# Fitting an antibody to the helices of a fritz homolog

An aspartate stands out on this target, a negative charge set among the greasy side chains of a helix. The protein is the WD repeat-containing and planar cell polarity effector protein fritz homolog from Euteleosteomorpha, possibly just one domain of it, and the binder is an antibody Fv.

Target sequence: ALSGGQLGPGELLQQRLRCGQVDQALGILGAMEWSTMGTECYRALTSVTDYLLRLELDQTREAQLEAALGVFYVPPRPLSDSVVLEYRGPISKYARRFFHHLLRHQRFEKAFLLAVDIGARDLFMV

Starting antibody: VH: EVQLQQSGAELVKPGSSVKISCKTSGDTFTDYTRNWVKQSHGKSLEWIGNIYTGFRFTRYNQKFKGKATLTVDKSSSTAYIQLNSLTSEDSAVYYCARAERVFSAISYSALNYWGQGTTLTVSS VL: DIVMTQSPASLSASVGDTVTITCRASEFILWALTWYQQKQGGSPQLLVYATYNLADAVPSRFSGSGSGTQFSLKINRLQPEDFGTYYCQHYYSSPAAFGGGTKLEIK

Structure prediction before any mutation:
Amino acid sequence: ALSGGQLGPGELLQQRLRCGQVDQALGILGAMEWSTMGTECYRALTSVTDYLLRLELDQTREAQLEAALGVFYVPPRPLSDSVVLEYRGPISKYARRFFHHLLRHQRFEKAFLLAVDIGARDLFMV
Amino acid sequence: EVQLQQSGAELVKPGSSVKISCKTSGDTFTDYTRNWVKQSHGKSLEWIGNIYTGFRFTRYNQKFKGKATLTVDKSSSTAYIQLNSLTSEDSAVYYCARAERVFSAISYSALNYWGQGTTLTVSS
Amino acid sequence: DIVMTQSPASLSASVGDTVTITCRASEFILWALTWYQQKQGGSPQLLVYATYNLADAVPSRFSGSGSGTQFSLKINRLQPEDFGTYYCQHYYSSPAAFGGGTKLEIK
Repeated sequence: ALSGGQLGPGELLQQRLRCGQVDQALGILGAMEWSTMGTECYRALTSVTDYLLRLELDQTREAQLEAALGVFYVPPRPLSDSVVLEYRGPISKYARRFFHHLLRHQRFEKAFLLAVDIGARDLFMV
Repeated sequence: EVQLQQSGAELVKPGSSVKISCKTSGDTFTDYTRNWVKQSHGKSLEWIGNIYTGFRFTRYNQKFKGKATLTVDKSSSTAYIQLNSLTSEDSAVYYCARAERVFSAISYSALNYWGQGTTLTVSS
Repeated sequence: DIVMTQSPASLSASVGDTVTITCRASEFILWALTWYQQKQGGSPQLLVYATYNLADAVPSRFSGSGSGTQFSLKINRLQPEDFGTYYCQHYYSSPAAFGGGTKLEIK
């Protein structure tokens, strides 16, 4: 919609991401409220994470991936138990993709620390 | 309560080495990073590096690579910083600090517990 | 490396005043910004973490704000125990870095 409509934070985030403005997309993601917009927050987090995981890893993208997942794992404000229970499983799949991305780029120390934080002890055994 | 107790003040000659200790009580030593911070006279704080005590993984500020070596002794719950080839520019107060639990890919989180500091004076 | 620029370098204020200290990151750091207070003769103490969150036992007259690259610490109704030096720090990426500090002195 033109003058009569407003973009929600999820739509705005997708616009920033389409323009390659990852830092701005992360800023929007960090400001989104999980208790009222859980589904939108999840979609936003996975959109940013998936976008970055499709690119070659470098220092900037590593930090951005850490920040994106950190919105859930080390949020600026605590998430309710119900939000954590609902989204921990699905989000861990993206954290595991990041783990393997780190291994592919020989970032072994960071990969092991990530596995500890997401509770994926099985990653230590492989 | 978590407490970090550092070794006492050091007066040393240029060119020598020193090892500062930081003993921790009140937490599970292996679950956290131990961070070292330098505070030069009249200057801001500088992060030197940290060590994740569970796997002994270290990370250094590039400025301090070759100058500082971080180690831990799990049996005594003690972290150490060794400073080599000392010059007058190394004279400072050195703090150990523990970070809050963090997402491991971001291993430099807020430092919520600090030791009392160790004054190092390098003079000829 | 991300550089933190803190202002002002020093500030004189009276008990009861409201003051604001600012911190600018040279690059995006999301909310990964911490404030510390260091009183004369003491170690730094955590004051605010993740931009907004007061550490345990920190009075509500302290508040943090900002995002991205621009951050502020506000202290309302200054008390005698608030005088000292304040530092910001980012922990977004390696190396973590501190601002230059703001010395808050009694007028």

All structures and outcomes here come from calculation, with nothing measured in an experiment. Numbering is sequential along each chain; H: and L: mark the antibody's heavy and light chains, and unprefixed residues belong to the target.

The aspartate is D117. At the start, the heavy chain covers its helix, from E109 onward, and reaches across to E66. The light chain covers D23 to G30, A67, and the loop holding P76 and R77. Each step mutates the working design, meaning the best so far, and is compared with it.

## The CDR-H3 loop and its neighbors

What does H:S104T/L:F28H do to the starting design? It underperforms by a wide margin in silico. H:S104, in CDR-H3, hydrogen-bonds to D117 through its backbone, and L:F28, in CDR-L1, lies against D23, L26 and G27. The variant has no reliable predicted placement. A branched threonine might strain the loop, or histidine might be too polar for L26.

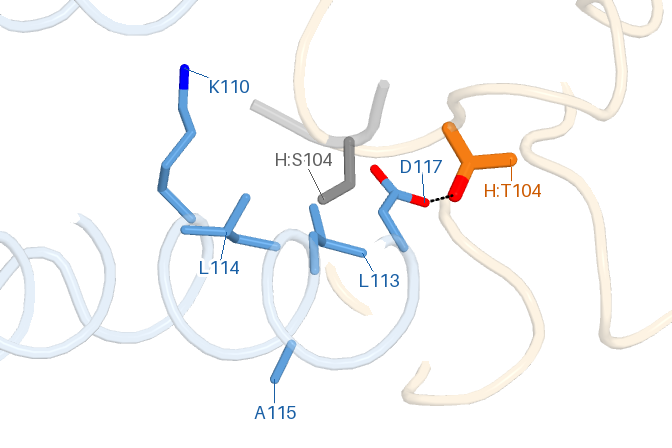
H:S104T near L113, L114 and D117, with the old side chain gray, the new one orange and target residues blue. Only one of the repeated predictions is pictured each time, with dashes for its possible hydrogen bonds; only those that persist from model to model count as bonds in the text.

How does L:A50H/L:Y92I fare? This pair also underperforms heavily in silico. L:A50 in CDR-L2 only grazes P76, while L:Y92 in CDR-L3 rests on A67. With no trustworthy model of the new complex, crowding by histidine and loss of the flat ring both remain possible causes.

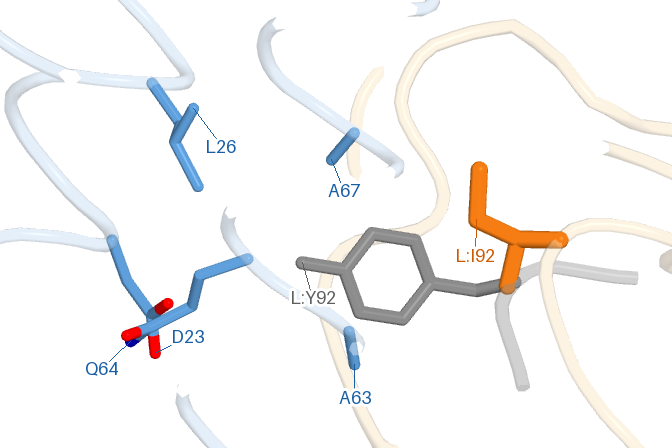
L:Y92I with A63, Q64 and A67.

What follows from H:Y52R/H:I106M? The variant underperforms in silico. Arginine keeps the CDR-H2 tyrosine's contact with L113, and methionine turns a faint touch on E66 into real packing. The contacts do not explain the decline, though a charged side chain may be a poorer cover for leucine.

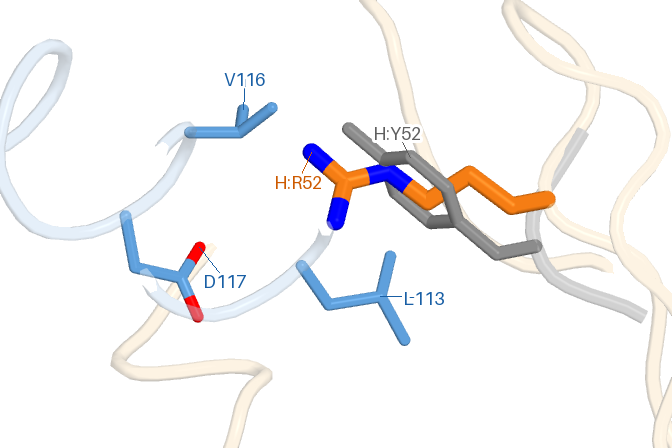
H:Y52R beside L113, V116 and D117.

Where does H:A105L/H:I106L/L:S94D lead? It strongly outperforms in silico and becomes the working design. H:L105 keeps the alanine's contact with E66 and trades K110 for L114, while H:L106 settles against E66. In CDR-L3, L:D94 gains a backbone hydrogen bond to Q59 where serine had no stable partner. The leucines plausibly fill space between helices, burying L114 and the carbon stem of E66, but no mutation can be credited alone.

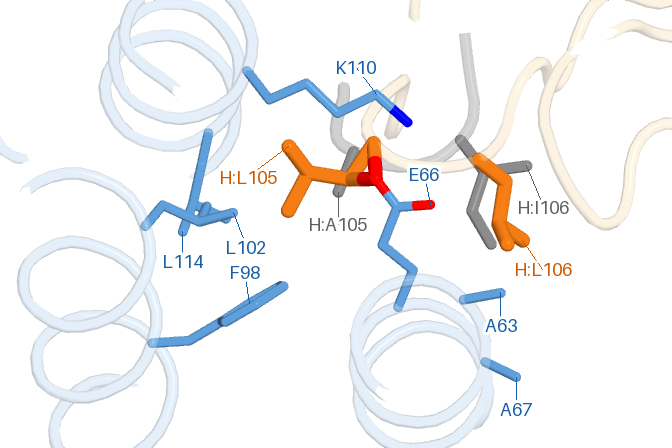
H:A105L and H:I106L among E66, A67, K110 and L114.

## CDR-L3 and the aromatic contacts

What is the effect of H:Y52P/L:S93R/L:D94Y? In silico, it underperforms badly. Proline gives up L113, arginine loses the serine's light touch on A63, and tyrosine merely brushes Q59 without the hydrogen bond. A new salt bridge from H:R59 to E109 and contact between H:L105 and Y73 apparently cannot make up for these losses.

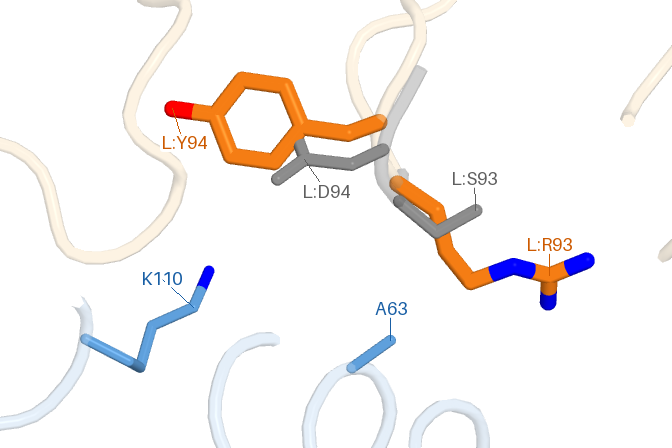
L:D94Y and L:S93R with A63 and K110.

How does H:S104G/L:D94N compare? It underperforms the working design by a large margin in silico. Glycine makes a backbone hydrogen bond to D117, which serine now only skims, but asparagine lets go of Q59. Elsewhere, H:Y52 gains F112 and H:R59 moves away from the like charge of K110. Much of this looks helpful, so the cost may lie in the lost Q59 bond or a looser loop.

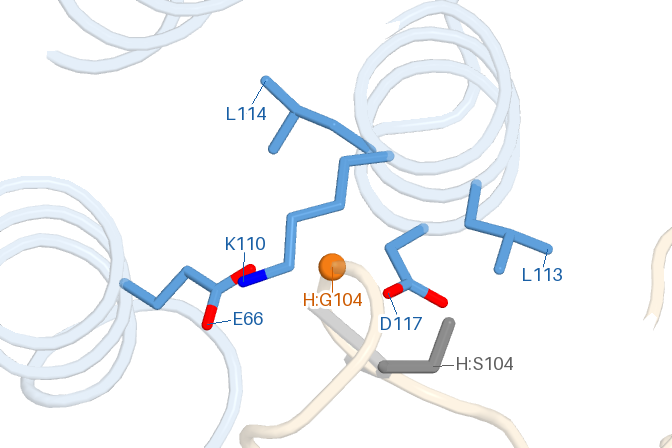
H:S104G near L113, L114 and D117.

What happens with L:F28Y/L:Y92W? The result underperforms severely in silico. Beforehand, L:F28 sits on D23 and L26, and L:Y92 on A63 and A67; afterward, the complex cannot be modelled with confidence. Both mutations enlarge an aromatic side chain, so one may exceed the room available against these helices.

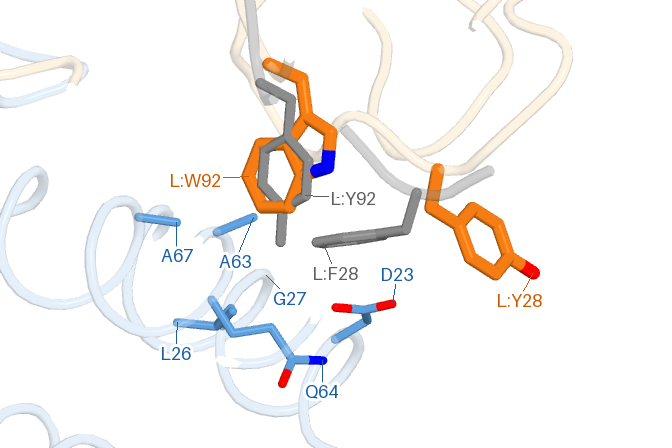
L:Y92W and L:F28Y with D23, L26, A63 and A67.

And H:F103W/L:F28L? This variant underperforms in silico. In CDR-H3, tryptophan extends the phenylalanine's contact with D117 to Y73, V74 and I118. Leucine, however, keeps D23 while losing L26, and the bond from L:D94 to Q59 disappears. Broader coverage by the heavy chain seems not to repay what the light chain gives up.

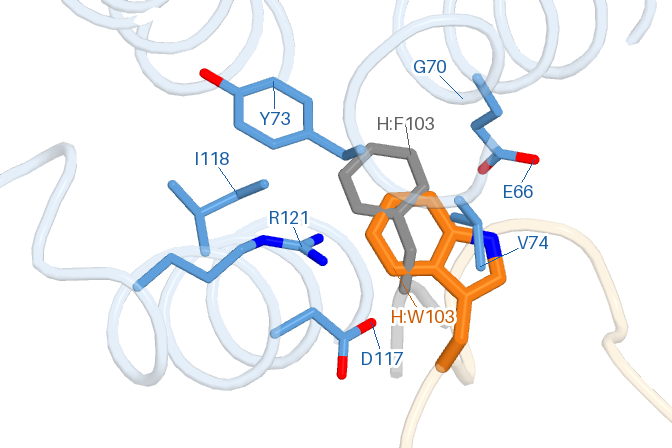
H:F103W among Y73, V74, D117 and I118.

What comes of H:F57K/H:F103M? It underperforms sharply in silico. H:F57 in CDR-H2 spans E109, F112 and L113, whereas lysine retains only E109. Methionine hardly reaches D117, although H:L105 gains a backbone hydrogen bond there. Lysine may look apt beside a glutamate, but uncovering the hydrophobic F112 and L113 probably costs more than the charge offers.

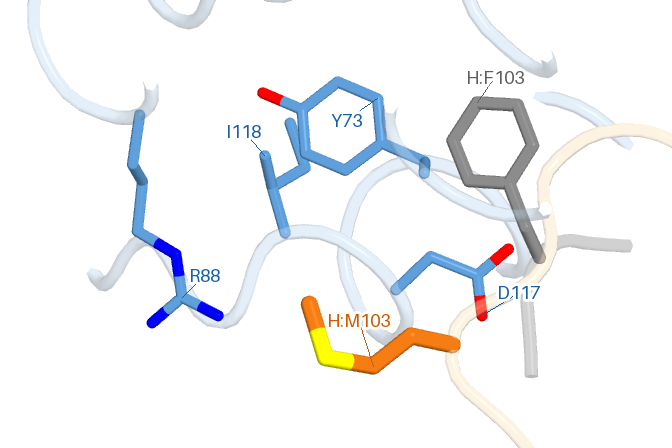
H:F103M near Y73, D117 and I118, with the old binder laid onto the new pose.

How does the design respond to H:L106M/L:L30R? It underperforms greatly in silico. The leucines being replaced lie on E66 and, from CDR-L1, on L26, and the variant finds no dependable binding position in the model. Methionine at H:106 did reach E66 in an earlier step, so a charge beside L26 is the likelier suspect, though that is unproven.

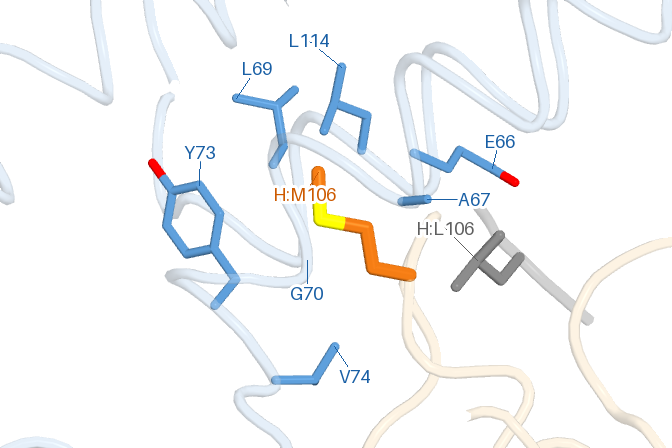
H:L106M near E66, A67 and V74, with the variant laid onto the earlier design's pose.

What does H:R101F/H:L106H bring? The pair underperforms in silico. Neither arginine nor phenylalanine at H:101, in CDR-H3, holds a steady contact. Histidine lies on V74 instead of E66, and the antibody shifts: H:S104 gains a hydrogen bond to D117, but H:L105 loses L114, L:F28 loses L26 and L:D94 loses Q59. Changes within this loop evidently can disturb both chains' footing.

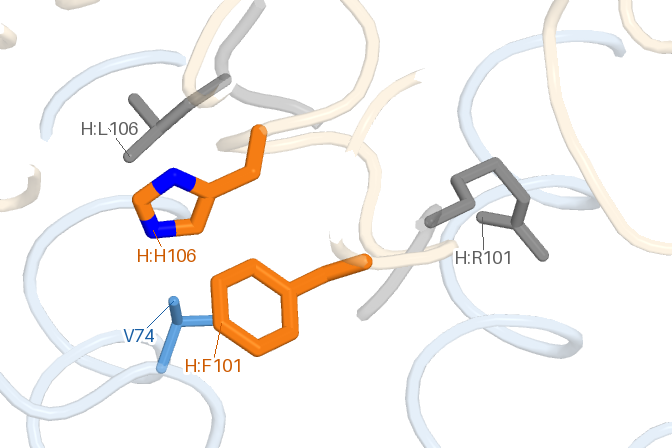
H:L106H and H:R101F with V74, the old binder laid onto the new pose.

## CDR-L1 and the residues behind the contact surface

What does L:A32Y do on its own? It outperforms in silico and is carried forward. The CDR-L1 alanine has no lasting contact, whereas tyrosine reaches A67. A target side chain this small leaves room for a ring to lie against the helix, which probably explains the gain, even though H:F103 loses its packing on D117.

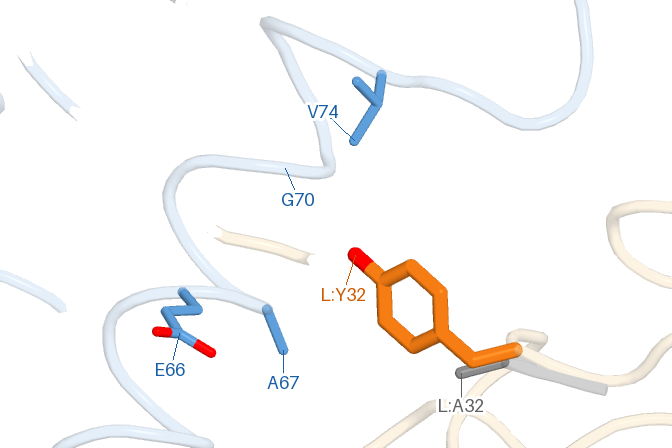
L:A32Y beside E66, A67, G70 and V74.

How do the two tyrosine mutations H:Y52F/L:Y52S turn out? Together they underperform by far in silico. Phenylalanine preserves the heavy chain's contact with L113, but serine in CDR-L2 abandons P76 and R77. L:A50 also leaves P76, and L:F28 slips off L26 and G27 as L:L30 takes up L26. Rings stack well on proline and arginine, so the light-chain loss is the more evident cause, though the missing heavy-chain hydroxyl may contribute.

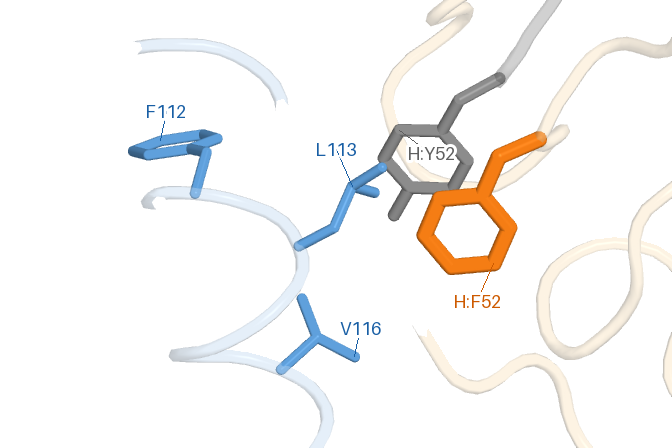
H:Y52F next to F112, L113 and V116.

What about L:Y91T, in CDR-L3? This single mutation underperforms dramatically in silico. Neither residue has a stable target contact, yet the antibody changes position, parting L:F28 from L26, L:A50 from P76 and L:Y92 from A67. The tyrosine probably supports the surrounding loops from behind.

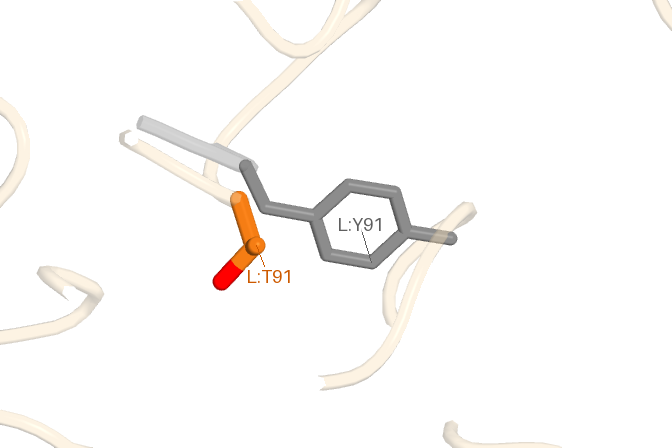
L:Y91T, with no target residue close enough to be drawn.

What is the outcome of H:R101G alone? In silico it underperforms by a long way. Arginine only brushes V74, and glycine touches nothing steadily. H:F103 regains D117, L:L30 meets L26 and L:Y32 hydrogen-bonds to the backbone of A67, but H:L105 loses K110 and L:F28 loses L26 and G27. Since the variant with phenylalanine here also declined, arginine may help hold CDR-H3 in shape.

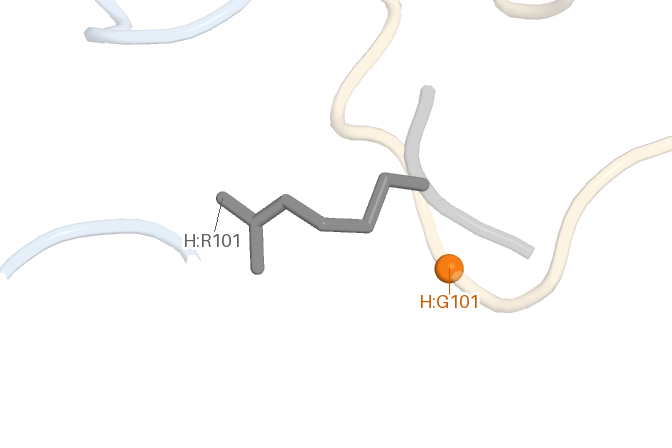
H:R101G with the old binder laid onto the new pose and no target residue near enough to be drawn.

How does H:Y52I/H:S104D/H:L105M perform? It underperforms steeply in silico. Isoleucine stays on L113. Methionine keeps E66 and L114 but trades K110 and L113 for F98, and H:F103 gains Y73, V74 and L114. Both new CDR-H3 residues make backbone hydrogen bonds to D117, yet H:D104 also places its negative charge beside that aspartate. Repulsion may be part of the cost, along with L:F28 leaving L26 and G27 and L:Y92 leaving A67.

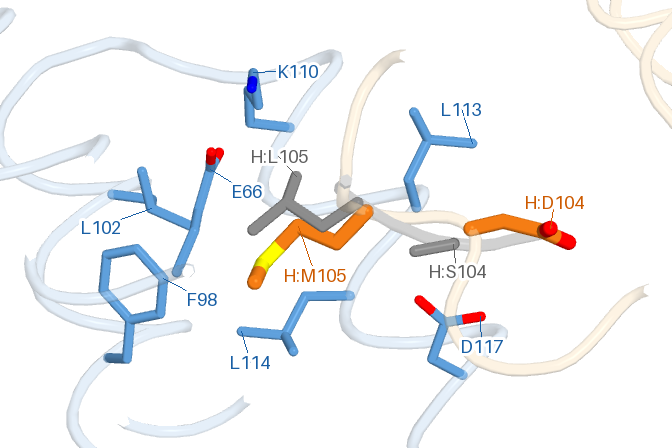
H:L105M and H:S104D among E66, F98, L114 and D117.

What results from H:S107G/L:W31Y? It outperforms in silico and becomes the working design. H:107, in CDR-H3, has no steady contact before or after. In CDR-L1, tyrosine keeps the tryptophan's hold on G30 and P76 but drops V71, and L:Y92 loses A67. The contacts do not account for the gain; a smaller ring or a more pliable loop might ease the fit.

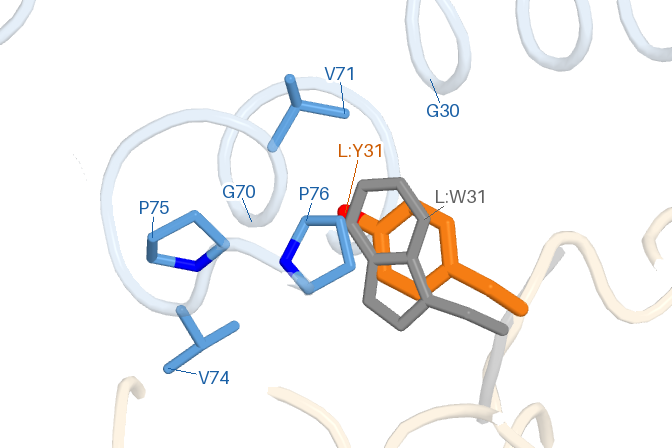
L:W31Y near G30, V71 and P76.

## The whole interface

The best design overall carries H:A105L/H:I106L/H:S107G/L:W31Y/L:A32Y/L:S94D. It far outperforms the start in silico, and its interface is predicted with confidence.

Final antibody: VH: EVQLQQSGAELVKPGSSVKISCKTSGDTFTDYTRNWVKQSHGKSLEWIGNIYTGFRFTRYNQKFKGKATLTVDKSSSTAYIQLNSLTSEDSAVYYCARAERVFSLLGYSALNYWGQGTTLTVSS VL: DIVMTQSPASLSASVGDTVTITCRASEFILYYLTWYQQKQGGSPQLLVYATYNLADAVPSRFSGSGSGTQFSLKINRLQPEDFGTYYCQHYYSDPAAFGGGTKLEIK

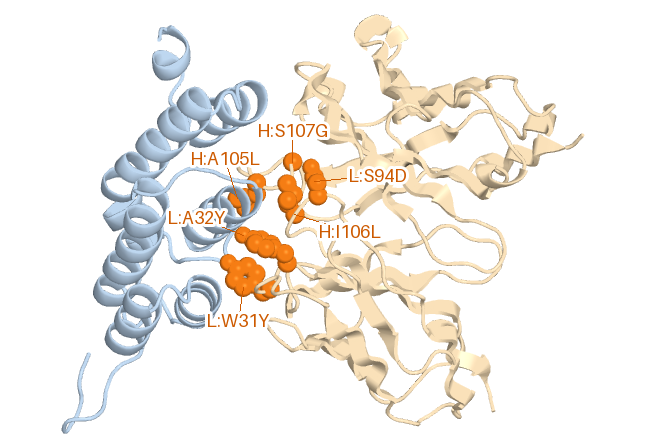
The final complex, with the target pale blue, the binder pale orange and side chains that differ from the start as orange spheres.

The predictions favor aromatic cover on both sides of the site. In the heavy chain, H:Y52, H:F55 and H:F57 cover F112 and L113. In the light chain, L:F28 lies on D23, L26 and G27, L:Y31 on G30 and P76, and L:Y52 on P76 and R77, with L:N53 hydrogen-bonding to the P76 backbone. L:Y32 and L:Y92 take the space over A67 and A63. Of these, only L:Y32 is shown to help by a mutation made alone.

Between these patches, the models favor serine at H:104, with its backbone bonded to D117, and leucine at H:105 against E66. H:L106 and L:D94 arrive with that leucine, though neither is a prominent contact in the final model. More hydrogen bonding to D117 does not itself ensure better predicted binding, as several underperforming variants gain it.

The predictions argue most directly against stripping down L:Y91 or H:R101, despite their scant contact with the target. Less certainly, since the mutations come in combinations, they disfavor a negative charge beside D117, charged replacements over L26, F112 or L113, loss of the ring on P76 and R77, and changes that pull L:F28 away from L26.